# Nanobody mutations against a helix-turn-helix regulator

The target is a helix-turn-helix transcriptional regulator from Micrococcaceae, possibly a single domain of it.

Target sequence: MNRQEPEGPRFAAQDQPEQLLTRNQVAQWLNMAPKTLANLASSGRGPDYVKFPGGALRYERAVVEAWIASSRRSAA

Starting nanobody, numbered sequentially along the chain: EVQLVESGGGLVQPGGSLRLSCAASGSVFNIYFMAWYRQAPGKGRELVAGILNNGGTTYADSVKGRFTISRDNAKNTLYLQMNSLRPEDTAVYYCAFLLRQGIGGGSRRYWGQGTLVTVSS

Folding the sequences together gives this model.
């Protein structure tokens, strides 16, 4: 019974590049409210994420970067 | 059930070129993101390049200008054109697909079995 996950894996340190981001980290990176990012996800228009046991959501940095690149074309 | 099959690996001399392919088969719906990763002997797995279903791309700094990722949505196939190959590019290359699990459900990642690229004289 593991409703509360301990701190994330230590490999977010120097051995592996940081590849997983929380919604708040992505929202801050994109300069948008976390609710706005959540609405994009629920509508299928935002960067997608992976669900972990216990309900945690994580975004891969590569996916967000690719999403940013594609979104610049739709700024019109 | 989704299976990814890489092809196109092999032995090539420094300065050479190689094209990798990764084809998806099975119940393949809603491919959101496709990427190539690589793992050299004794090293961790690293991203090489990624591409979204709408064409947005990202590349590792070590391959920019030499490698080009592309996809054929009609064939559910991912490509990596590798030019100006160096011994440091020697690795097993893996493709990975993220399939969207429905709206608001996130994605599930699938991995291929890998294809070996050896750059050596």

All structures and outcomes here are computed rather than measured, so real binding may differ.

## CDR3 and CDR1 around the target's D48 to K51

How should G105E rank against the starting design in binding the target? Above it, by prediction. The binder's G105, in CDR3, only grazes the target's Y49 and K51. Glutamate forms a salt bridge with that lysine, and the backbone of the binder's G104 gains a hydrogen bond to it too. Pairing opposite charges probably helps anchor the loop. This candidate becomes the parent, the best design so far, on which further mutations are made.

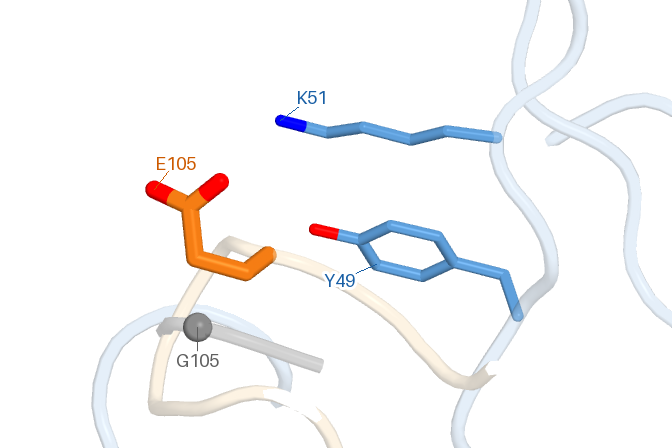
G105E beside the target's Y49 and K51, with the old side chain gray, the new one orange and target residues blue. Here and below, any dashes link polar atoms that lie close in one sampled model; only those that persist from model to model count as bonds in the text.

Should Y32L be a priority when choosing binders to make? No, predicted binding falls, and the parent stays. In CDR1, the binder's Y32 hydrogen-bonds to the backbone of the target's D48 and rests against D48 and V63. The leucine candidate has no reliable pose, but a shorter side chain with no polar group plausibly cannot replace that bond.

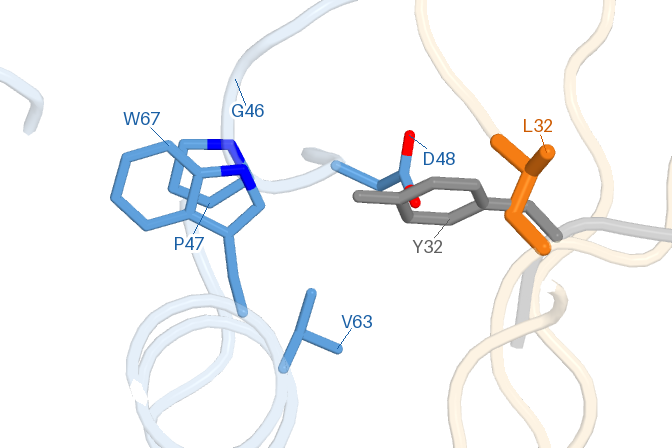
Y32L with the target's G46, P47, D48, V63 and W67.

Is G106R likely to strengthen binding? No, it is predicted to weaken it and is dropped. The binder's G106 makes only glancing contact with the target's D48 and Y49, and the arginine candidate cannot be placed with confidence. CDR3 may need glycine's flexibility here, or the added positive charge may sit badly near the target's K51.

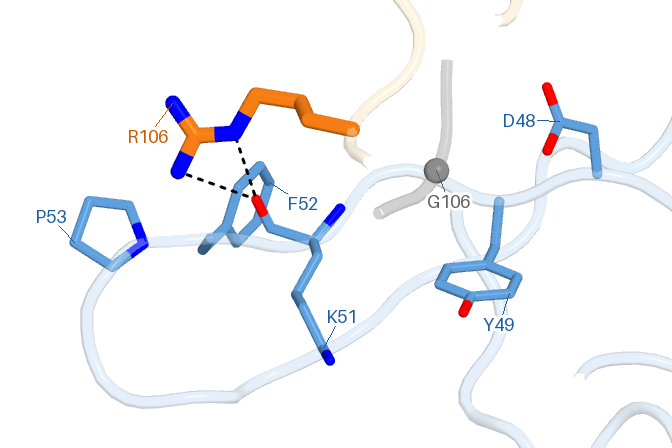
G106R with the target's D48, Y49, K51, F52 and P53.

Are R100I and S107A together a help, a hindrance or neither? A large hindrance in the prediction, so neither is kept. The binder's R100 lies against the target's D48 and forms a salt bridge with it. The binder's S107 hydrogen-bonds to the same aspartate and pairs backbone to backbone with the target's Y49. No dependable pose emerges for the candidate. Nonpolar replacements probably leave D48 short of partners, though the blame cannot be divided between them.

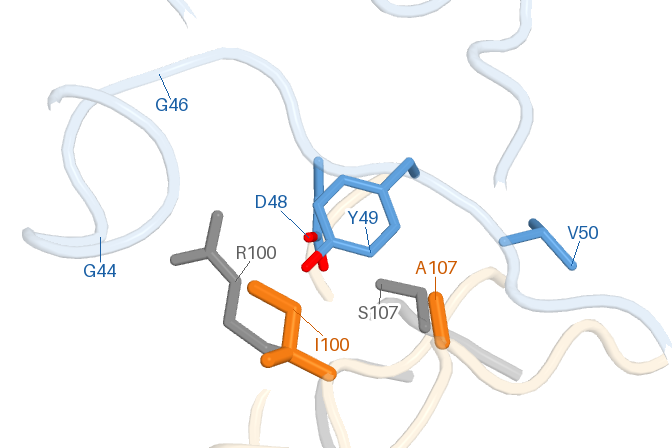
R100I and S107A laid onto the parent's pose, with the target's G44, G46, D48, Y49 and V50.

## CDR2 and the middle of CDR3

Is G55Y a favourable change? Yes, it is computed to be favourable and joins G105E in the parent. The binder's G55, in CDR2, has no steady contact, while tyrosine just reaches the target's helical S70 and R73. Elsewhere, the binder's Q39 and R109 gain contact with the target's F11 and E18 respectively, and the binder's N54 loses its hydrogen bond to S70. The ring may cover some helix surface, but so light a touch does not clearly explain the gain.

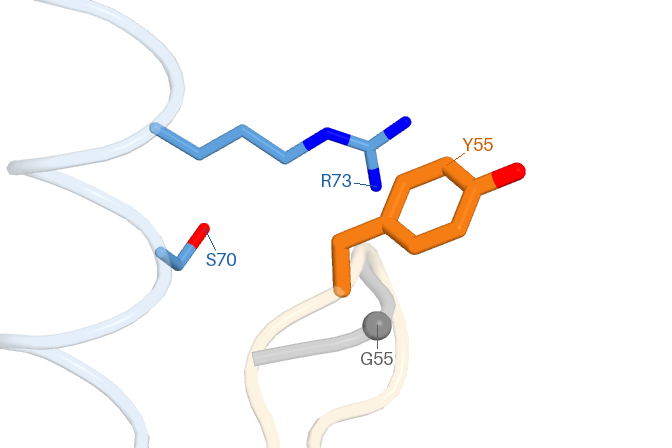
G55Y with the target's S70 and R73.

Where should S107K rank against the parent? Far below it in predicted binding, so serine stays. The binder's S107 bonds to the target's D48 and to the backbone of Y49, whereas the lysine candidate has no trustworthy pose. Although lysine complements aspartate in charge, it is probably too long for a spot where the two backbones meet.

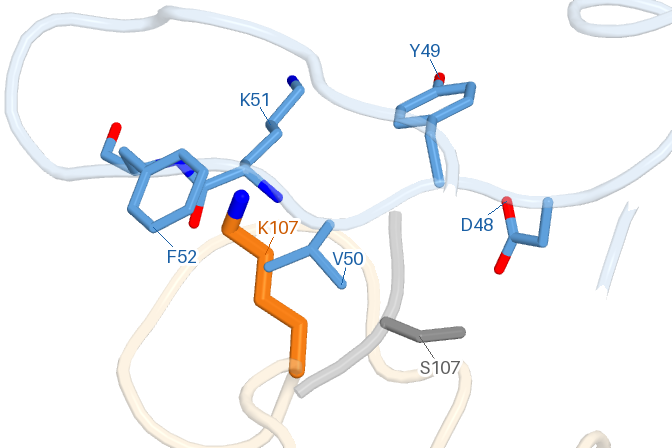
S107K laid onto the parent's pose, with the target's D48, Y49, V50, K51 and F52.

Does E105D deserve priority? Not particularly: predicted binding is about the same, and glutamate stays. The shorter aspartate gives up the salt bridge to the target's K51 and only brushes Y49 and K51. The binder's R45 and R109 also lose their salt bridges to the target's E18. Since these losses carry no clear cost, a negative charge near the lysine may matter more than a direct bridge.

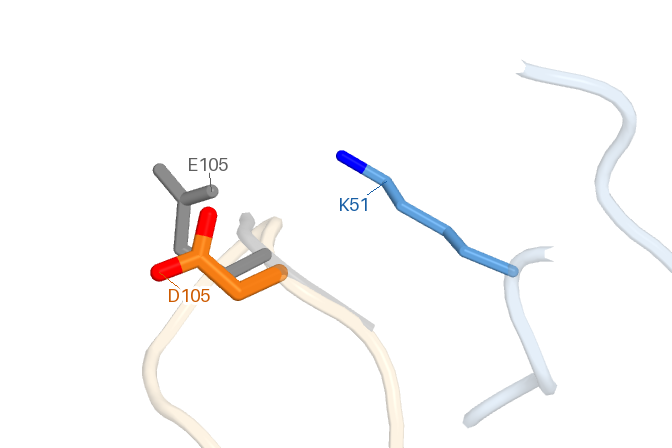
E105D with the target's K51.

Is G104D likely to make binding stronger? Yes, according to the prediction, and it is carried forward. The binder's G104 offers only backbone hydrogen bonds, to the target's Y49 and K51. Aspartate keeps the first, adds another hydrogen bond to Y49, nestles against the target's A41 and S42, and forms a salt bridge with its R23. The bond to K51 goes, as do outlying contacts with the target's D15 and E18. A short acid seems to suit this polar, positively charged site.

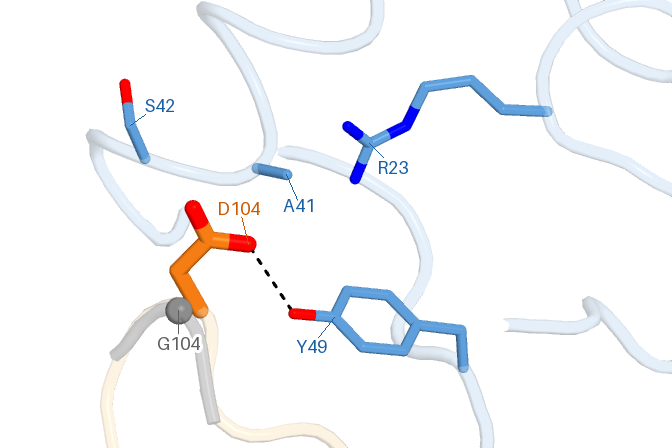
G104D with the target's R23, A41, S42 and Y49.

What is the verdict on N53D: help, hindrance or neither? Neither, as modelled, and the parent is unchanged. Asparagine and aspartate alike make no lasting target contact from this CDR2 position, which fits the result. The only addition is a contact elsewhere, between the binder's R45 and the target's P17.

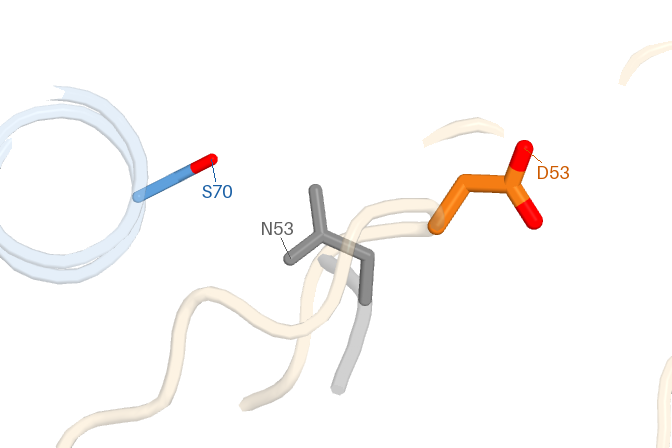
N53D with the target's S70.

Would D104T be a favourable change? No, it is predicted to be unfavourable, so aspartate stays. Threonine still touches the target's S42 and makes backbone hydrogen bonds to Y49 and K51, as glycine does. It lacks aspartate's salt bridge to the target's R23, the contact with A41 and the extra bond to Y49. This suggests that the carboxylate matters, beyond simply having a side chain here.

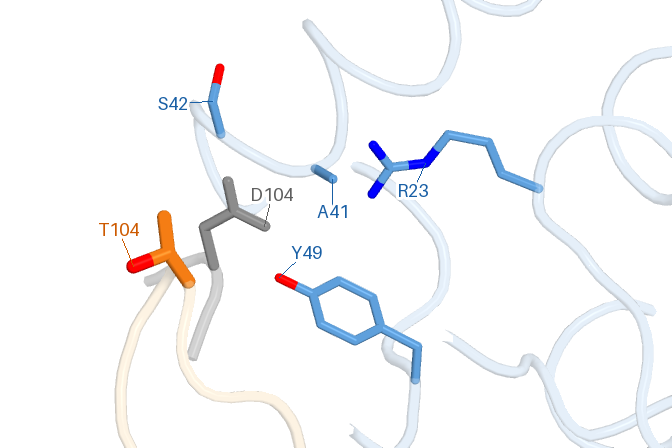
D104T with the target's R23, A41, S42 and Y49.

## The target's A62 to R73 helix and neighbouring sites

How should G56L rank against the parent? Far lower, by prediction, and it is discarded. The binder's G56, in CDR2, skims the target's A66, A69 and S70. With leucine, the complex has no convincing pose. The loop may pass too near the helix to admit a branched side chain, or may need a backbone shape that glycine adopts most easily.

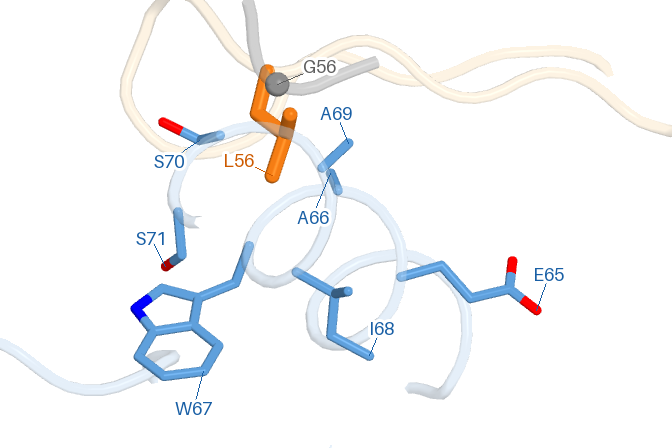
G56L laid onto the parent's pose, with the target's E65 through S71.

Should E105Y move up the list of binders to make? No, binding is expected to fall, and glutamate stays. In this parent, the binder's E105 only grazes the target's Y49 and K51. Tyrosine does likewise, while the binder's I103 gains contact with the target's G44. These contacts do not explain the decline. Losing negative charge near K51 could, since both acids fare better here than glycine or tyrosine.

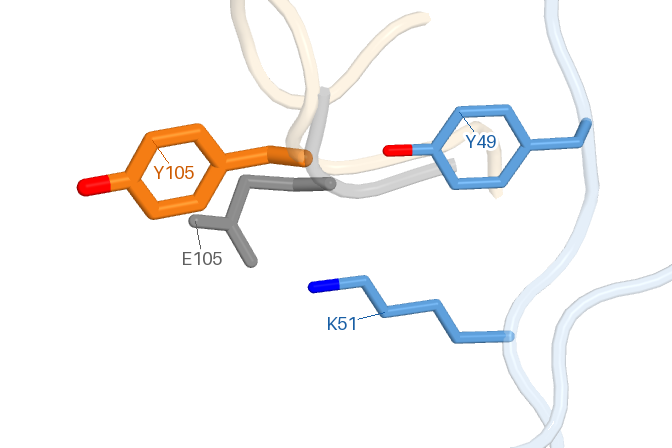
E105Y with the target's Y49 and K51.

Is F33Y likely to tighten binding? No, the prediction is weaker binding, so phenylalanine stays. The binder's F33, in CDR1, sits against the target's A62 and V63, and tyrosine extends this contact to A66. The binder's Y32 also gains a hydrogen bond to the target's G46 backbone. However, the binder's T58 shifts from the target's A62 to A66 and loses its hydrogen bond to E65. The added hydroxyl may suit this nonpolar patch poorly and displace CDR2.

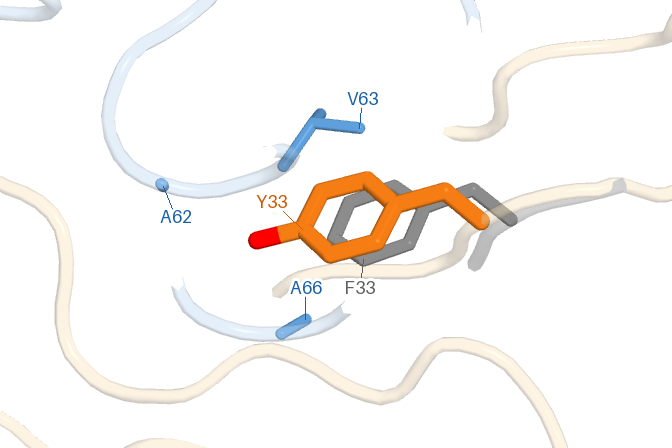
F33Y with the target's A62, V63 and A66.

Do N53D and R109K together help, hinder or do neither? They help, in the prediction, and both enter the parent. The binder's position 53 goes from no steady contact to a hydrogen bond with the target's S70. In CDR3, lysine keeps arginine's salt bridge to the target's E60 and also lies against that residue, perhaps fitting more closely. Because N53D alone is neutral, R109K probably contributes, but whether it would help without its partner is untested.

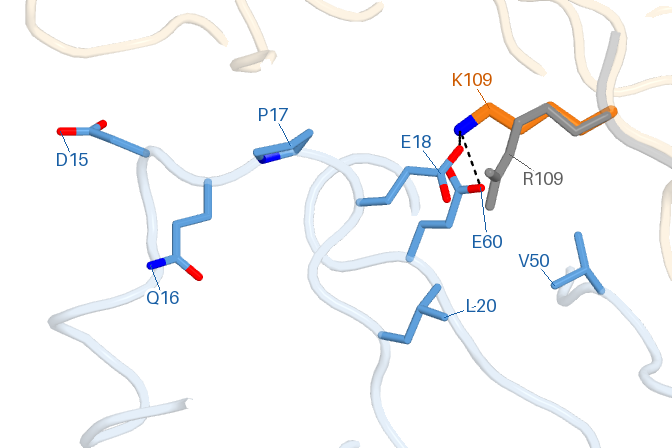
R109K with the target's D15, Q16, P17, E18, L20, V50 and E60.

Is Y32R favourable for binding? It is predicted to be about neutral, and tyrosine is retained. Arginine still leans on the target's D48 and trades the hydrogen bond to its backbone for a salt bridge, while giving up contact with V63. The binder's R100 gains contact with the target's G44, and the binder's D104 a backbone hydrogen bond to K51. Unlike leucine, arginine has a polar group to offer D48, which may be why it is tolerated.

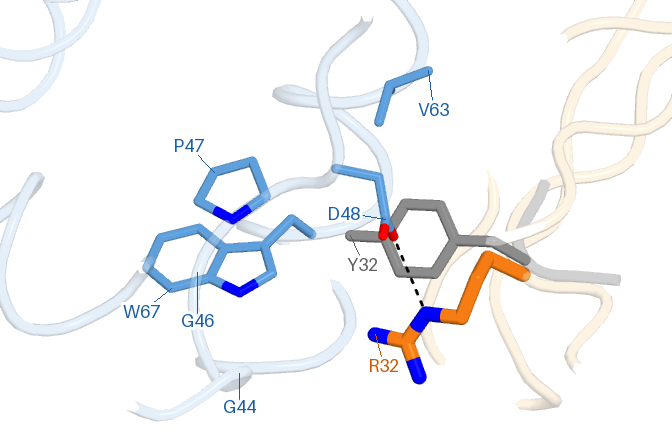
Y32R with the target's G44, G46, P47, D48, V63 and W67.

Where does G56A rank against the parent? Below it in computed binding, so glycine stays. Where glycine skims the helix, alanine presses on the target's S70. The binder's N54 gains a hydrogen bond to that serine, but its D53 loses one. The binder's F33 and Y55 also lose contact with the target's A66 and R73 respectively. Even a methyl group seems to disturb the fit, consistent with the larger penalty for leucine.

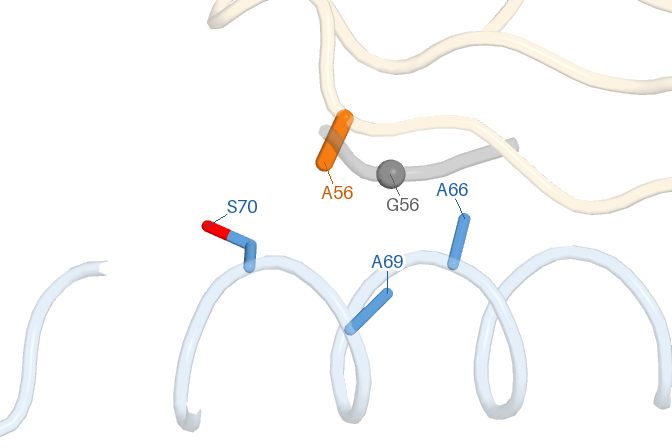
G56A with the target's A66, A69 and S70.

## The whole interface

The best design carries N53D, G55Y, G104D, E105D's parent residue from G105E, and R109K. It is predicted to bind far better than the starting nanobody, with moderate confidence in the modelled interface.

Final sequence: EVQLVESGGGLVQPGGSLRLSCAASGSVFNIYFMAWYRQAPGKGRELVAGILDNYGTTYADSVKGRFTISRDNAKNTLYLQMNSLRPEDTAVYYCAFLLRQGIDEGSRKYWGQGTLVTVSS

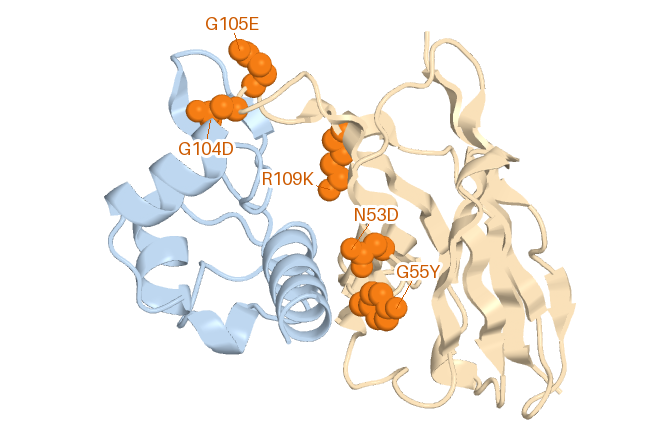
The final complex, with the target pale blue, the binder pale orange and side chains that differ from the start as orange spheres.

Around the target's D48 and Y49, the predictions favour polar partners. These are tyrosine or arginine at binder position 32, arginine at 100, and a small serine at 107 where the backbones pair. The evidence for R100 comes from its contacts and a double mutation only.

Acids are favoured at binder positions 104 and 105. D104 rests against the target's A41 and S42 and bonds to Y49, although its salt bridge to R23 is absent from the final model. E105 pairs with the target's K51, and aspartate does about as well there. The binder's K109 supplies a positive partner for the target's E60.

Along the target's helix, the predictions favour phenylalanine at binder position 33, covering A62, V63 and A66 with the binder's L47 and L52 alongside. They also favour tyrosine at 55, which lies against the target's R73 in the final model. The binder's D53 and T58 add hydrogen bonds to the target's S70 and E65 respectively.

The changes to avoid, by these predictions, are added bulk at binder position 56, long basic side chains at 106 or 107, loss of the negative charge at 104 or 105, a hydroxyl on F33, and nonpolar replacements for the residues that bond to the target's D48.